User: The target is human transmembrane protease serine 11A, SEA domain.

Target sequence: KKEYYHGSFKILDPQINNNFGQSNTYQLKDLRETTENLVDEIFIDSAWKKNYIKNQVVRLTPEEDGVKVDVIMVFQFPSTEQRAVREKKIQSILNQKIRNLRALPINASSVQVNAMSS

Starting nanobody, numbered sequentially along the chain: QVQLQESGGGLVQPGGSLRLSCAASGFTSKIYRDSWVRQAPGEGREWVSDIYWYGGLTFYADSVKGRFTIARDNVKNTLYLLMDSLKSDDTAVYYCAREDPSVSGGDGTYTHWGQGTQVTVSS

Predicted structure:
Amino acid sequence: KKEYYHGSFKILDPQINNNFGQSNTYQLKDLRETTENLVDEIFIDSAWKKNYIKNQVVRLTPEEDGVKVDVIMVFQFPSTEQRAVREKKIQSILNQKIRNLRALPINASSVQVNAMSS
Amino acid sequence: QVQLQESGGGLVQPGGSLRLSCAASGFTSKIYRDSWVRQAPGEGREWVSDIYWYGGLTFYADSVKGRFTIARDNVKNTLYLLMDSLKSDDTAVYYCAREDPSVSGGDGTYTHWGQGTQVTVSS
Repeated sequence: KKEYYHGSFKILDPQINNNFGQSNTYQLKDLRETTENLVDEIFIDSAWKKNYIKNQVVRLTPEEDGVKVDVIMVFQFPSTEQRAVREKKIQSILNQKIRNLRALPINASSVQVNAMSS
Repeated sequence: QVQLQESGGGLVQPGGSLRLSCAASGFTSKIYRDSWVRQAPGEGREWVSDIYWYGGLTFYADSVKGRFTIARDNVKNTLYLLMDSLKSDDTAVYYCAREDPSVSGGDGTYTHWGQGTQVTVSS
């Protein structure tokens, strides 16, 4: 049974106006690809490896001091039993692991992870 | 071939200043984290400072905060460490290092290292 999780967080870039948009100093496709790879590595290196299917960054939104990321993470489990308990544990772990991606300067207080309605 | 190459080390008296440089060549990644890391003889490596790919966000170890400045010239593709108010405790080999997340998986592991440059602070 597939389960979907939505994550959102902000990648800091104090010079966003100079690095993104009209100047094209760096491209959103590079950030999207890097972010998707890093989120993959979170789960491939975890107890969830067998249940993890994929993620997709679905939206990158430039903001005043960074880029807001919206990502959908997909898992598969053999049973729906105790789904509410499992979802809470997964949300907590995803929240913690996303905050600890050192390769991206993430605003830790911006991290939110929620299970999605099936 | 990718390469990081440090320069600018040397002998300096306490209270003096040095500027270290790290030239980066051959890299194609646009997203990365660069660091200075130092190692005194017989000791483990000590993280000194981080700077991210766009150059606008920096971090420092408490032991060097206020005395050292990390900077990046993206036109020259060169990383700098400006060291002021040097102390004997700053004596070490200084390395520049890069985490390329396409290789590291984002875990903080440095994927590329320079050869190091010696800084000696002695009166």

Model: Every structure and every effect on binding here comes from computation, not experiment.

User: What happens with I to Q at position 31 and P to Q at position 101 of the binder?

Model: Binder I31 rests on the target's helical D30, L31 and T34, and binder P101 on target T34, L38 and A103. The variant ranks lower than the start, which remains the reference. It has no reliable pose. Polar glutamines may suit this partly hydrophobic surface poorly, but their effects cannot be separated.

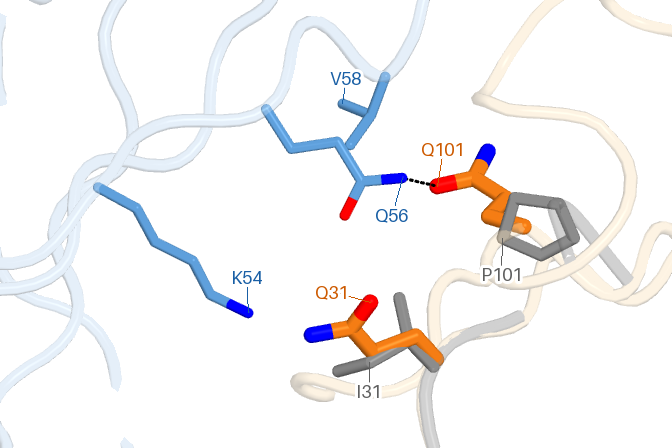
I to Q at position 31 and P to Q at position 101, with the old binder overlaid on the new pose, old side chains gray, new ones orange and target K54, Q56 and V58 blue. The close-ups each come from a single predicted structure, whose polar contacts are dashed; the discussion ignores those that don't recur across predictions.

User: What about K to Y at position 30 with Y to H at position 54?

Model: Binder K30 touches target D30. Binder Y54 hydrogen-bonds to the target's L12 backbone and contacts D13, P14, N19 and P105. The modelled interface improves, making this the reference. Y30 lies against target Q27. H54 keeps the L12 bond, touches target D13 and Y26, and bonds through its backbone to N19. Binder W53 gains a bond to the target's T25 backbone. The smaller ring may let CDR2 settle better, though neither mutation is isolated.

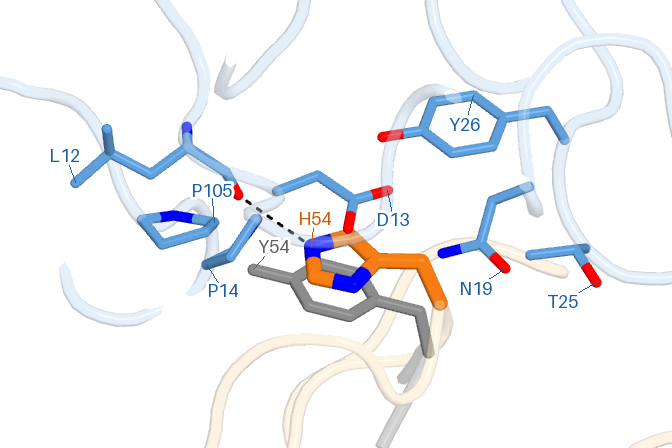
Y to H at position 54, with target L12, D13, N19, T25 and Y26.

User: And Y to H at position 30 with P to L at position 101?

Model: Binder Y30 meets target Q27, and P101 sits on target T34, L38 and A103. The pair is predicted to weaken binding greatly, and the binder cannot be placed with confidence. Losing proline's compact, rigid ring is one possible cause.

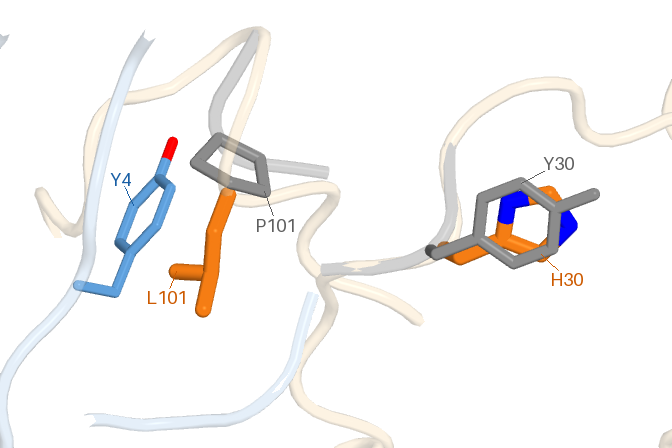
P to L at position 101 and Y to H at position 30, with the old binder overlaid on the new pose and target Y4.

User: How does D to Y at position 50 fare with G to T at position 56?

Model: Binder D50 forms a salt bridge with target R102, while G56 grazes target D13, P14, Q15 and N19. This variant ranks far lower. No dependable pose emerges, so the lost charge pairing and the added bulk are only candidate explanations.

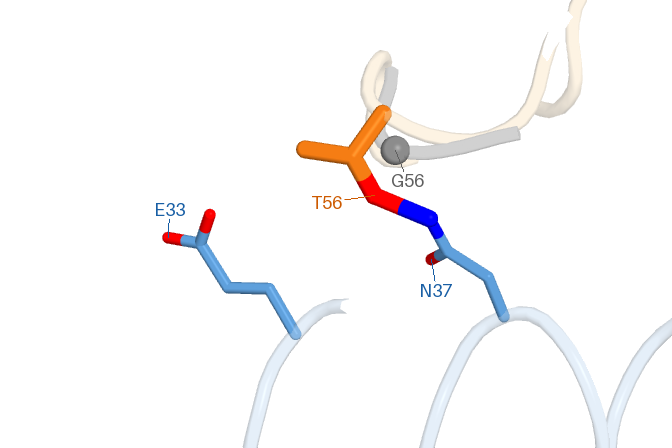
G to T at position 56, with the old binder overlaid on the new pose and target E33 and N37.

User: What does D to G at position 107 do?

Model: Binder D107, in CDR3, only brushes target N100 and R102. The variant is expected to be a much stronger binder and becomes the reference. G107 has just a faint contact with N100, and binder W53 gains contact with target Y26. These changes hardly explain so large an effect; glycine may let the loop adopt a better shape.

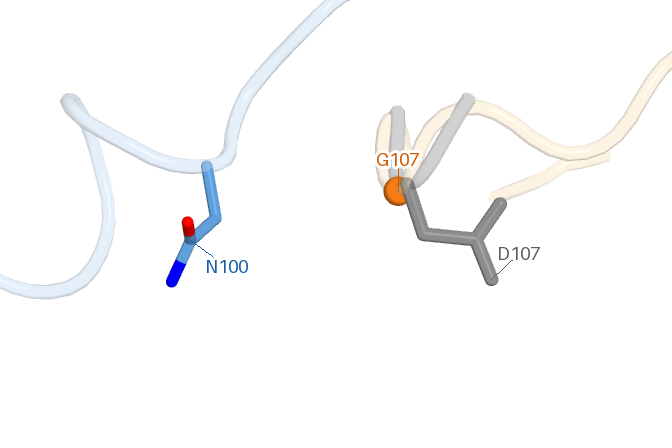
D to G at position 107, with target N100.

User: And I to A at position 31?

Model: Binder I31 covers target D30, L31 and T34. The mutation is predicted to be very harmful. The pose becomes uncertain, probably because alanine is too short to fill the space against this helix.

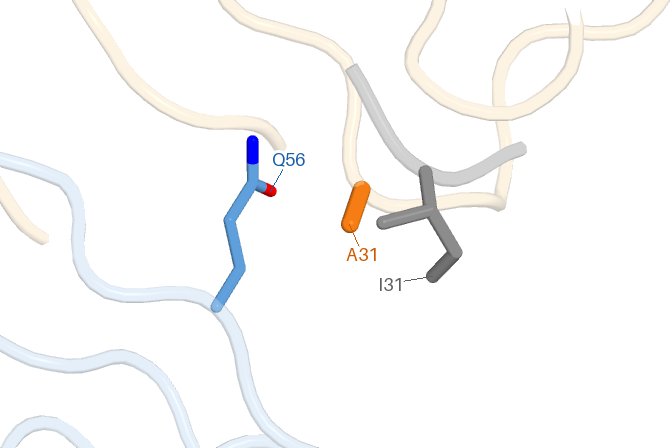
I to A at position 31, with the old binder overlaid on the new pose and target Q56.

User: What about G to S at position 106?

Model: Binder G106 makes a backbone-to-backbone hydrogen bond with target R102. The ranking is essentially unchanged, so the reference stays. S106 loses that bond and skims target E41, while binder Y52 gains contact with target R102, and W53 with target T25 and P105. These gains may offset the loss.

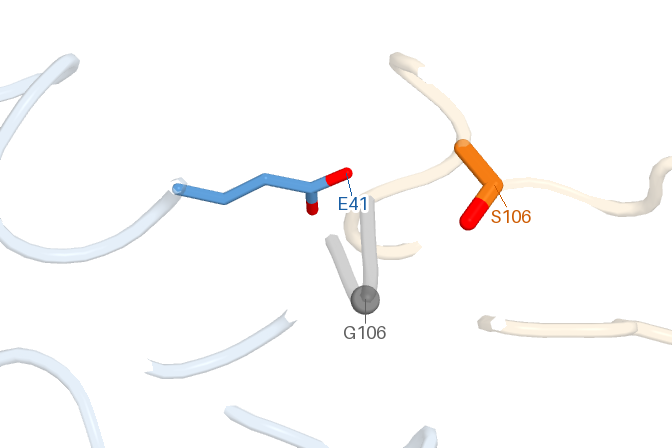
G to S at position 106, with the old binder overlaid on the new pose and target E41.

User: How about Y to K at position 30, G to S at position 56 and E to V at position 99?

Model: Binder Y30 touches target Q27, G56 lightly meets target D13, P14, Q15 and N19, and E99 rests on target A103. The variant ranks slightly higher and becomes the reference. K30 reaches target Q27 and D30. S56 hydrogen-bonds to target D13 and N19 and touches Q15, and V99 contacts target R102 and A103. The backbone bond to R102 passes from binder G106 to G107, while binder Y52 and H54 lose bonds to R102 and N19, respectively. Such trades may explain the small gain.

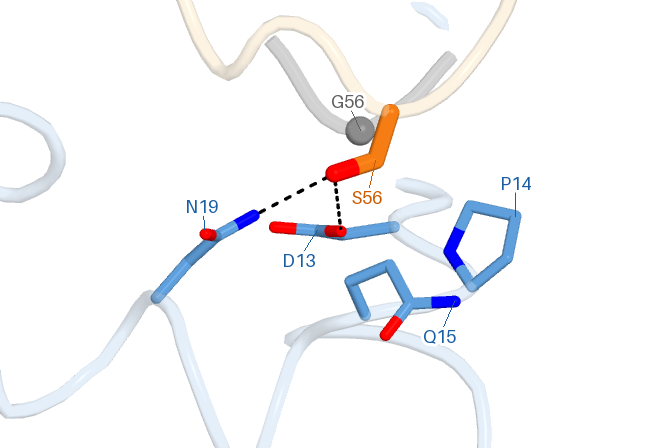
G to S at position 56, with target D13, P14, Q15 and N19.

User: What follows from K to Y at position 30 with T to N at position 111?

Model: Binder K30 contacts target Q27 and D30, while T111 has no persistent target contact. The pair is predicted to be harmless, without displacing the reference. Y30 keeps Q27 and bonds through its backbone to D30. N111 also stays off the target, which probably makes it unimportant here.

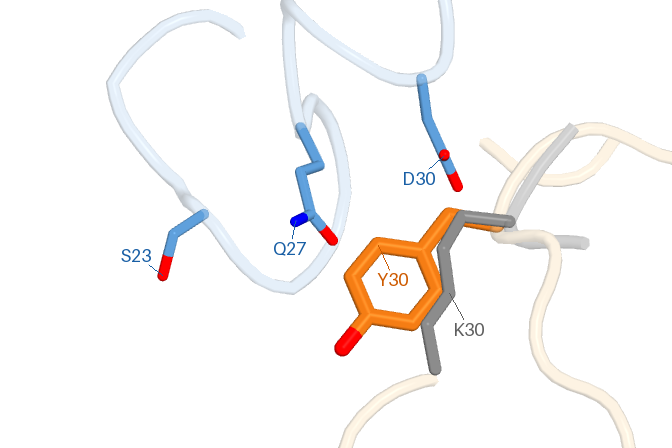
K to Y at position 30, with target S23, Q27 and D30.

User: And K to Y at position 30 alone?

Model: Binder K30 again starts against target Q27 and D30. This variant ranks level with the reference, which stays. Y30 touches Q27 and makes the backbone bond to D30. Binder S29 and I31 also bond to D30, but W53 loses target L31. Lysine and tyrosine appear interchangeable in this setting.

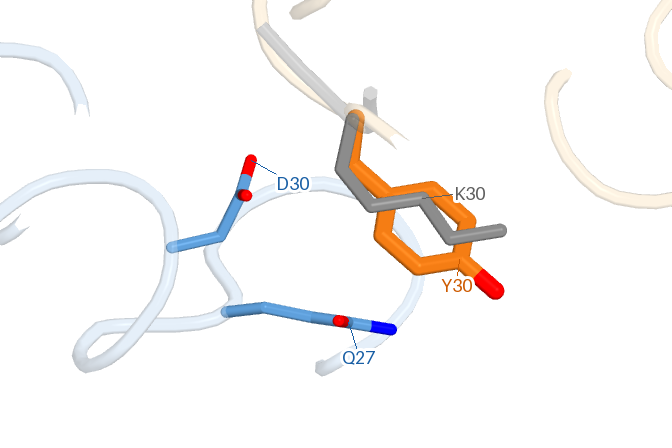
K to Y at position 30, with target Q27 and D30.

User: What about I to V at position 31 with S to W at position 56?

Model: Binder I31 lies on target D30, L31 and T34, and S56 bonds to target D13 and N19 and touches Q15. The modelled interface deteriorates. V31 keeps the same partners, whereas W56 leans on target P14 and Q15 without serine's hydrogen bonds. Binder W53 also loses its bond to target T25. The bulky ring may displace CDR2, though the shorter valine could contribute.

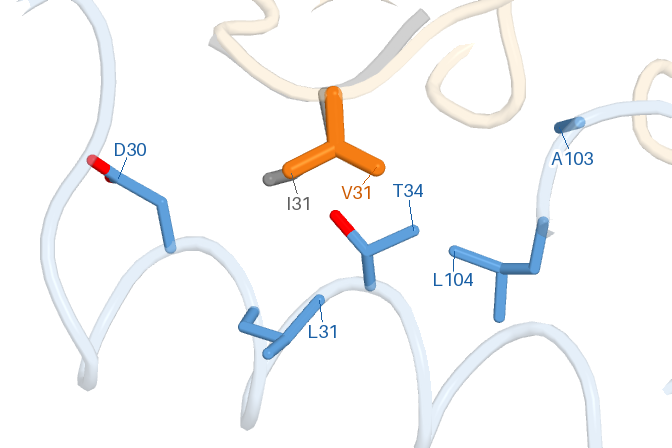
I to V at position 31, with target D30, L31 and T34.

User: What does R to A at position 33 do?

Model: Binder R33 lies against target R102 and bonds to its backbone, bringing positive charges close together. Predicted binding is about the same, and the reference holds. A33 touches target A103, and binder D50 regains its salt bridge with R102, which the reference lacks. Relief from repulsion may balance the lost contacts.

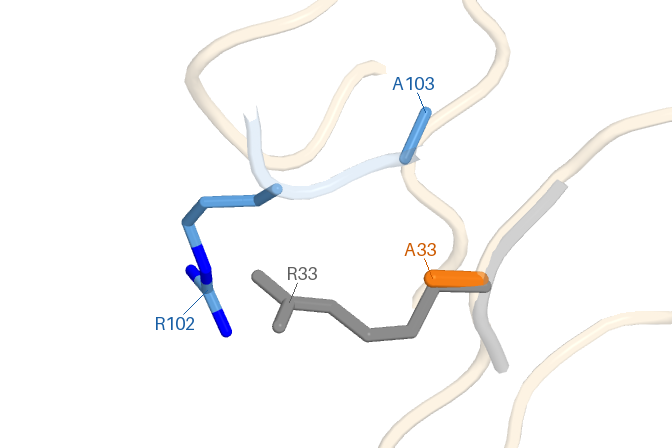
R to A at position 33, with target R102 and A103.

User: And K to Y at position 30 with R to M at position 33?

Model: Binder K30 meets target Q27 and D30, and R33 sits against target R102. This pair is predicted to strengthen binding and is carried into the reference. Y30 touches Q27, M33 contacts R102, and binder D50's salt bridge returns, although S56 loses its bond to target D13. Since Y30 alone is neutral, methionine is the likelier contributor. It removes the like charge while keeping the R102 contact that alanine gives up.

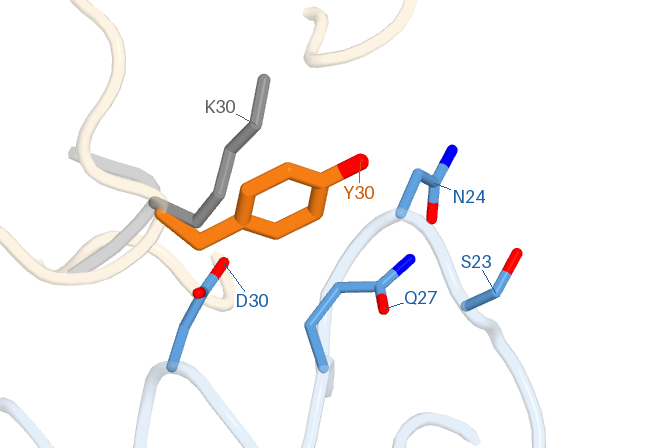
K to Y at position 30, with target S23, N24, Q27 and D30.

User: How does H to Y at position 54 fare with P to F at position 101?

Model: Binder H54 bonds to the target's L12 backbone and touches D13, T25 and Y26. Binder P101 rests on target T34, L38 and A103. The variant is expected to be a much weaker binder. Its placement is unreliable; either larger ring might crowd its site.

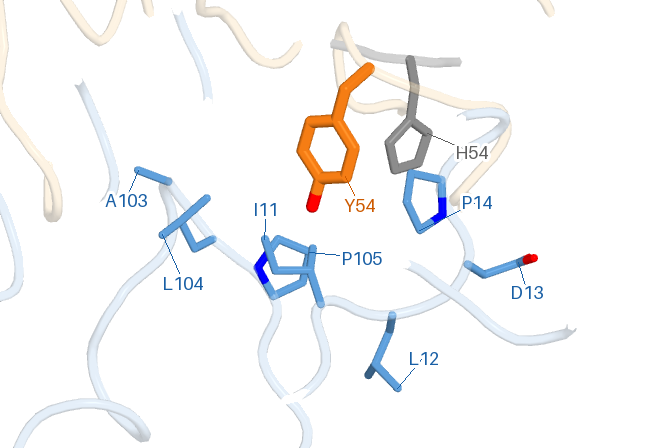
H to Y at position 54, with target L12, D13, P14 and P105.

User: What about H to Y at position 54, S to G at position 104 and Y to F at position 110?

Model: Binder H54 engages target L12, D13, T25 and Y26, S104 grazes target E41, and Y110 both contacts and hydrogen-bonds to target R102. The modelled interface deteriorates sharply. Y54 and G104 keep their predecessors' contacts, but F110 lacks the hydroxyl and loses the bond to R102. Binder W53 also loses target Y26 and P105. The missing bond or a shifted CDR2 could be responsible, but no mutation is isolated.

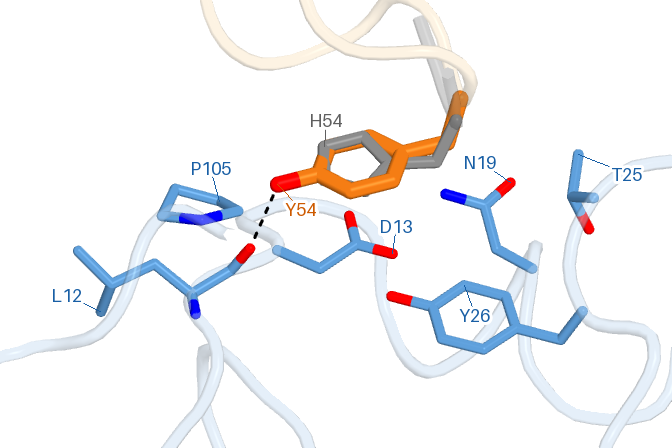
H to Y at position 54, with target L12, D13, T25 and Y26.

User: And G to N at position 108?

Model: Binder G108 makes only glancing contact with target N100 and R102. The mutation is predicted to be harmless but is not carried forward. N108 merely brushes target N100, L101 and R102, suggesting room for a side chain with little to gain from it.

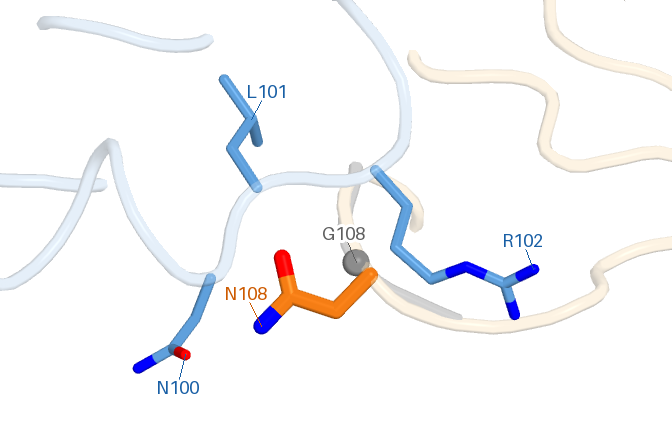
G to N at position 108, with target N100, L101 and R102.

User: What happens with M to A at position 33, W to S at position 53 and G to N at position 108?

Model: Binder M33 contacts target R102, and G108 skims target N100 and R102. Binder W53 bonds to the target's T25 backbone and lies against T25, Y26, L104 and P105. The combination ranks far lower and gives no trustworthy pose. A33 and N108 are each tolerated in earlier variants, so losing tryptophan is the main suspect.

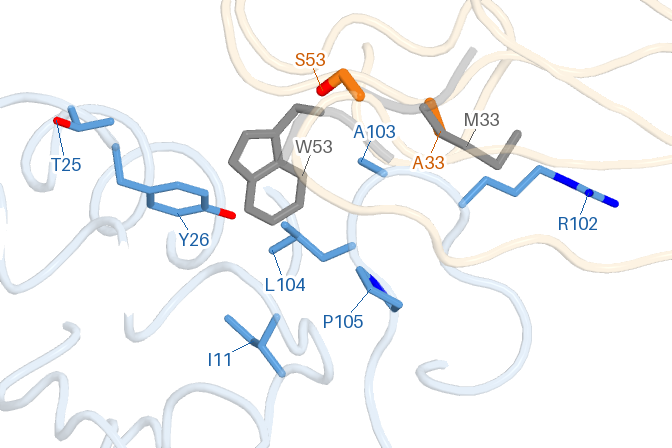
W to S at position 53 and M to A at position 33, with target T25, Y26, R102, L104 and P105.

User: And W to S at position 53 alone?

Model: Binder W53 spans target T25, Y26, L104 and P105. This mutation by itself is predicted to weaken binding severely. S53 scarcely reaches T25. Binder Y30 loses target Q27, Y52 loses target A103, and H54 loses its bond to target L12. The large indole probably both fills this site and positions its neighbours.

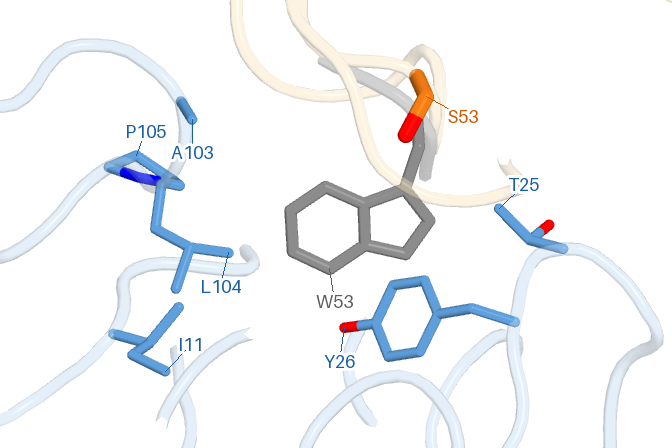
W to S at position 53, with target T25, Y26, L104 and P105.

User: Which design ranks highest overall?

Model: The reference carrying Y30, M33, H54, S56, V99 and G107. It ranks far higher than the start, and its interface is predicted with confidence.

Its sequence: QVQLQESGGGLVQPGGSLRLSCAASGFTSYIYMDSWVRQAPGEGREWVSDIYWHGSLTFYADSVKGRFTIARDNVKNTLYLLMDSLKSDDTAVYYCARVDPSVSGGGGTYTHWGQGTQVTVSS

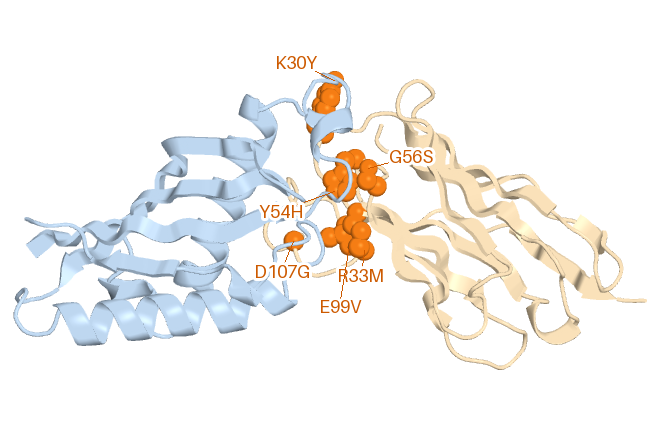
The whole final complex, with the target pale blue, the binder pale orange and side chains that differ from the start as orange spheres.

User: What does this target want from a binder?

Model: The predictions favor a large aromatic residue at binder position 53, where tryptophan bridges the target's T25–Y26 and L104–P105 loops, and a branched hydrophobic one at 31, where isoleucine covers target L31 and T34. Compact P101 against target T34, L38 and A103, H54 beside target L12, and small, polar S56 near target N19 also appear favored, though these positions change only alongside others.

Around target R102, the predictions favor the binder's acidic D50, neutral M33 and V99, hydroxyl-bearing Y110, and glycine at 107, whose backbone bonds to the target loop. Of these, only G107 shows its benefit in isolation. Binder position 30 accepts lysine or tyrosine, and 106, 108 and 111 tolerate the small polar replacements tried.

The clearest things to avoid are serine at 53, alanine at 31 and aspartate at 107. With less certainty, the predictions also disfavor bulk at 56 or 101, a positive charge at 33, and losing either the acid at 50 or the hydroxyl at 110.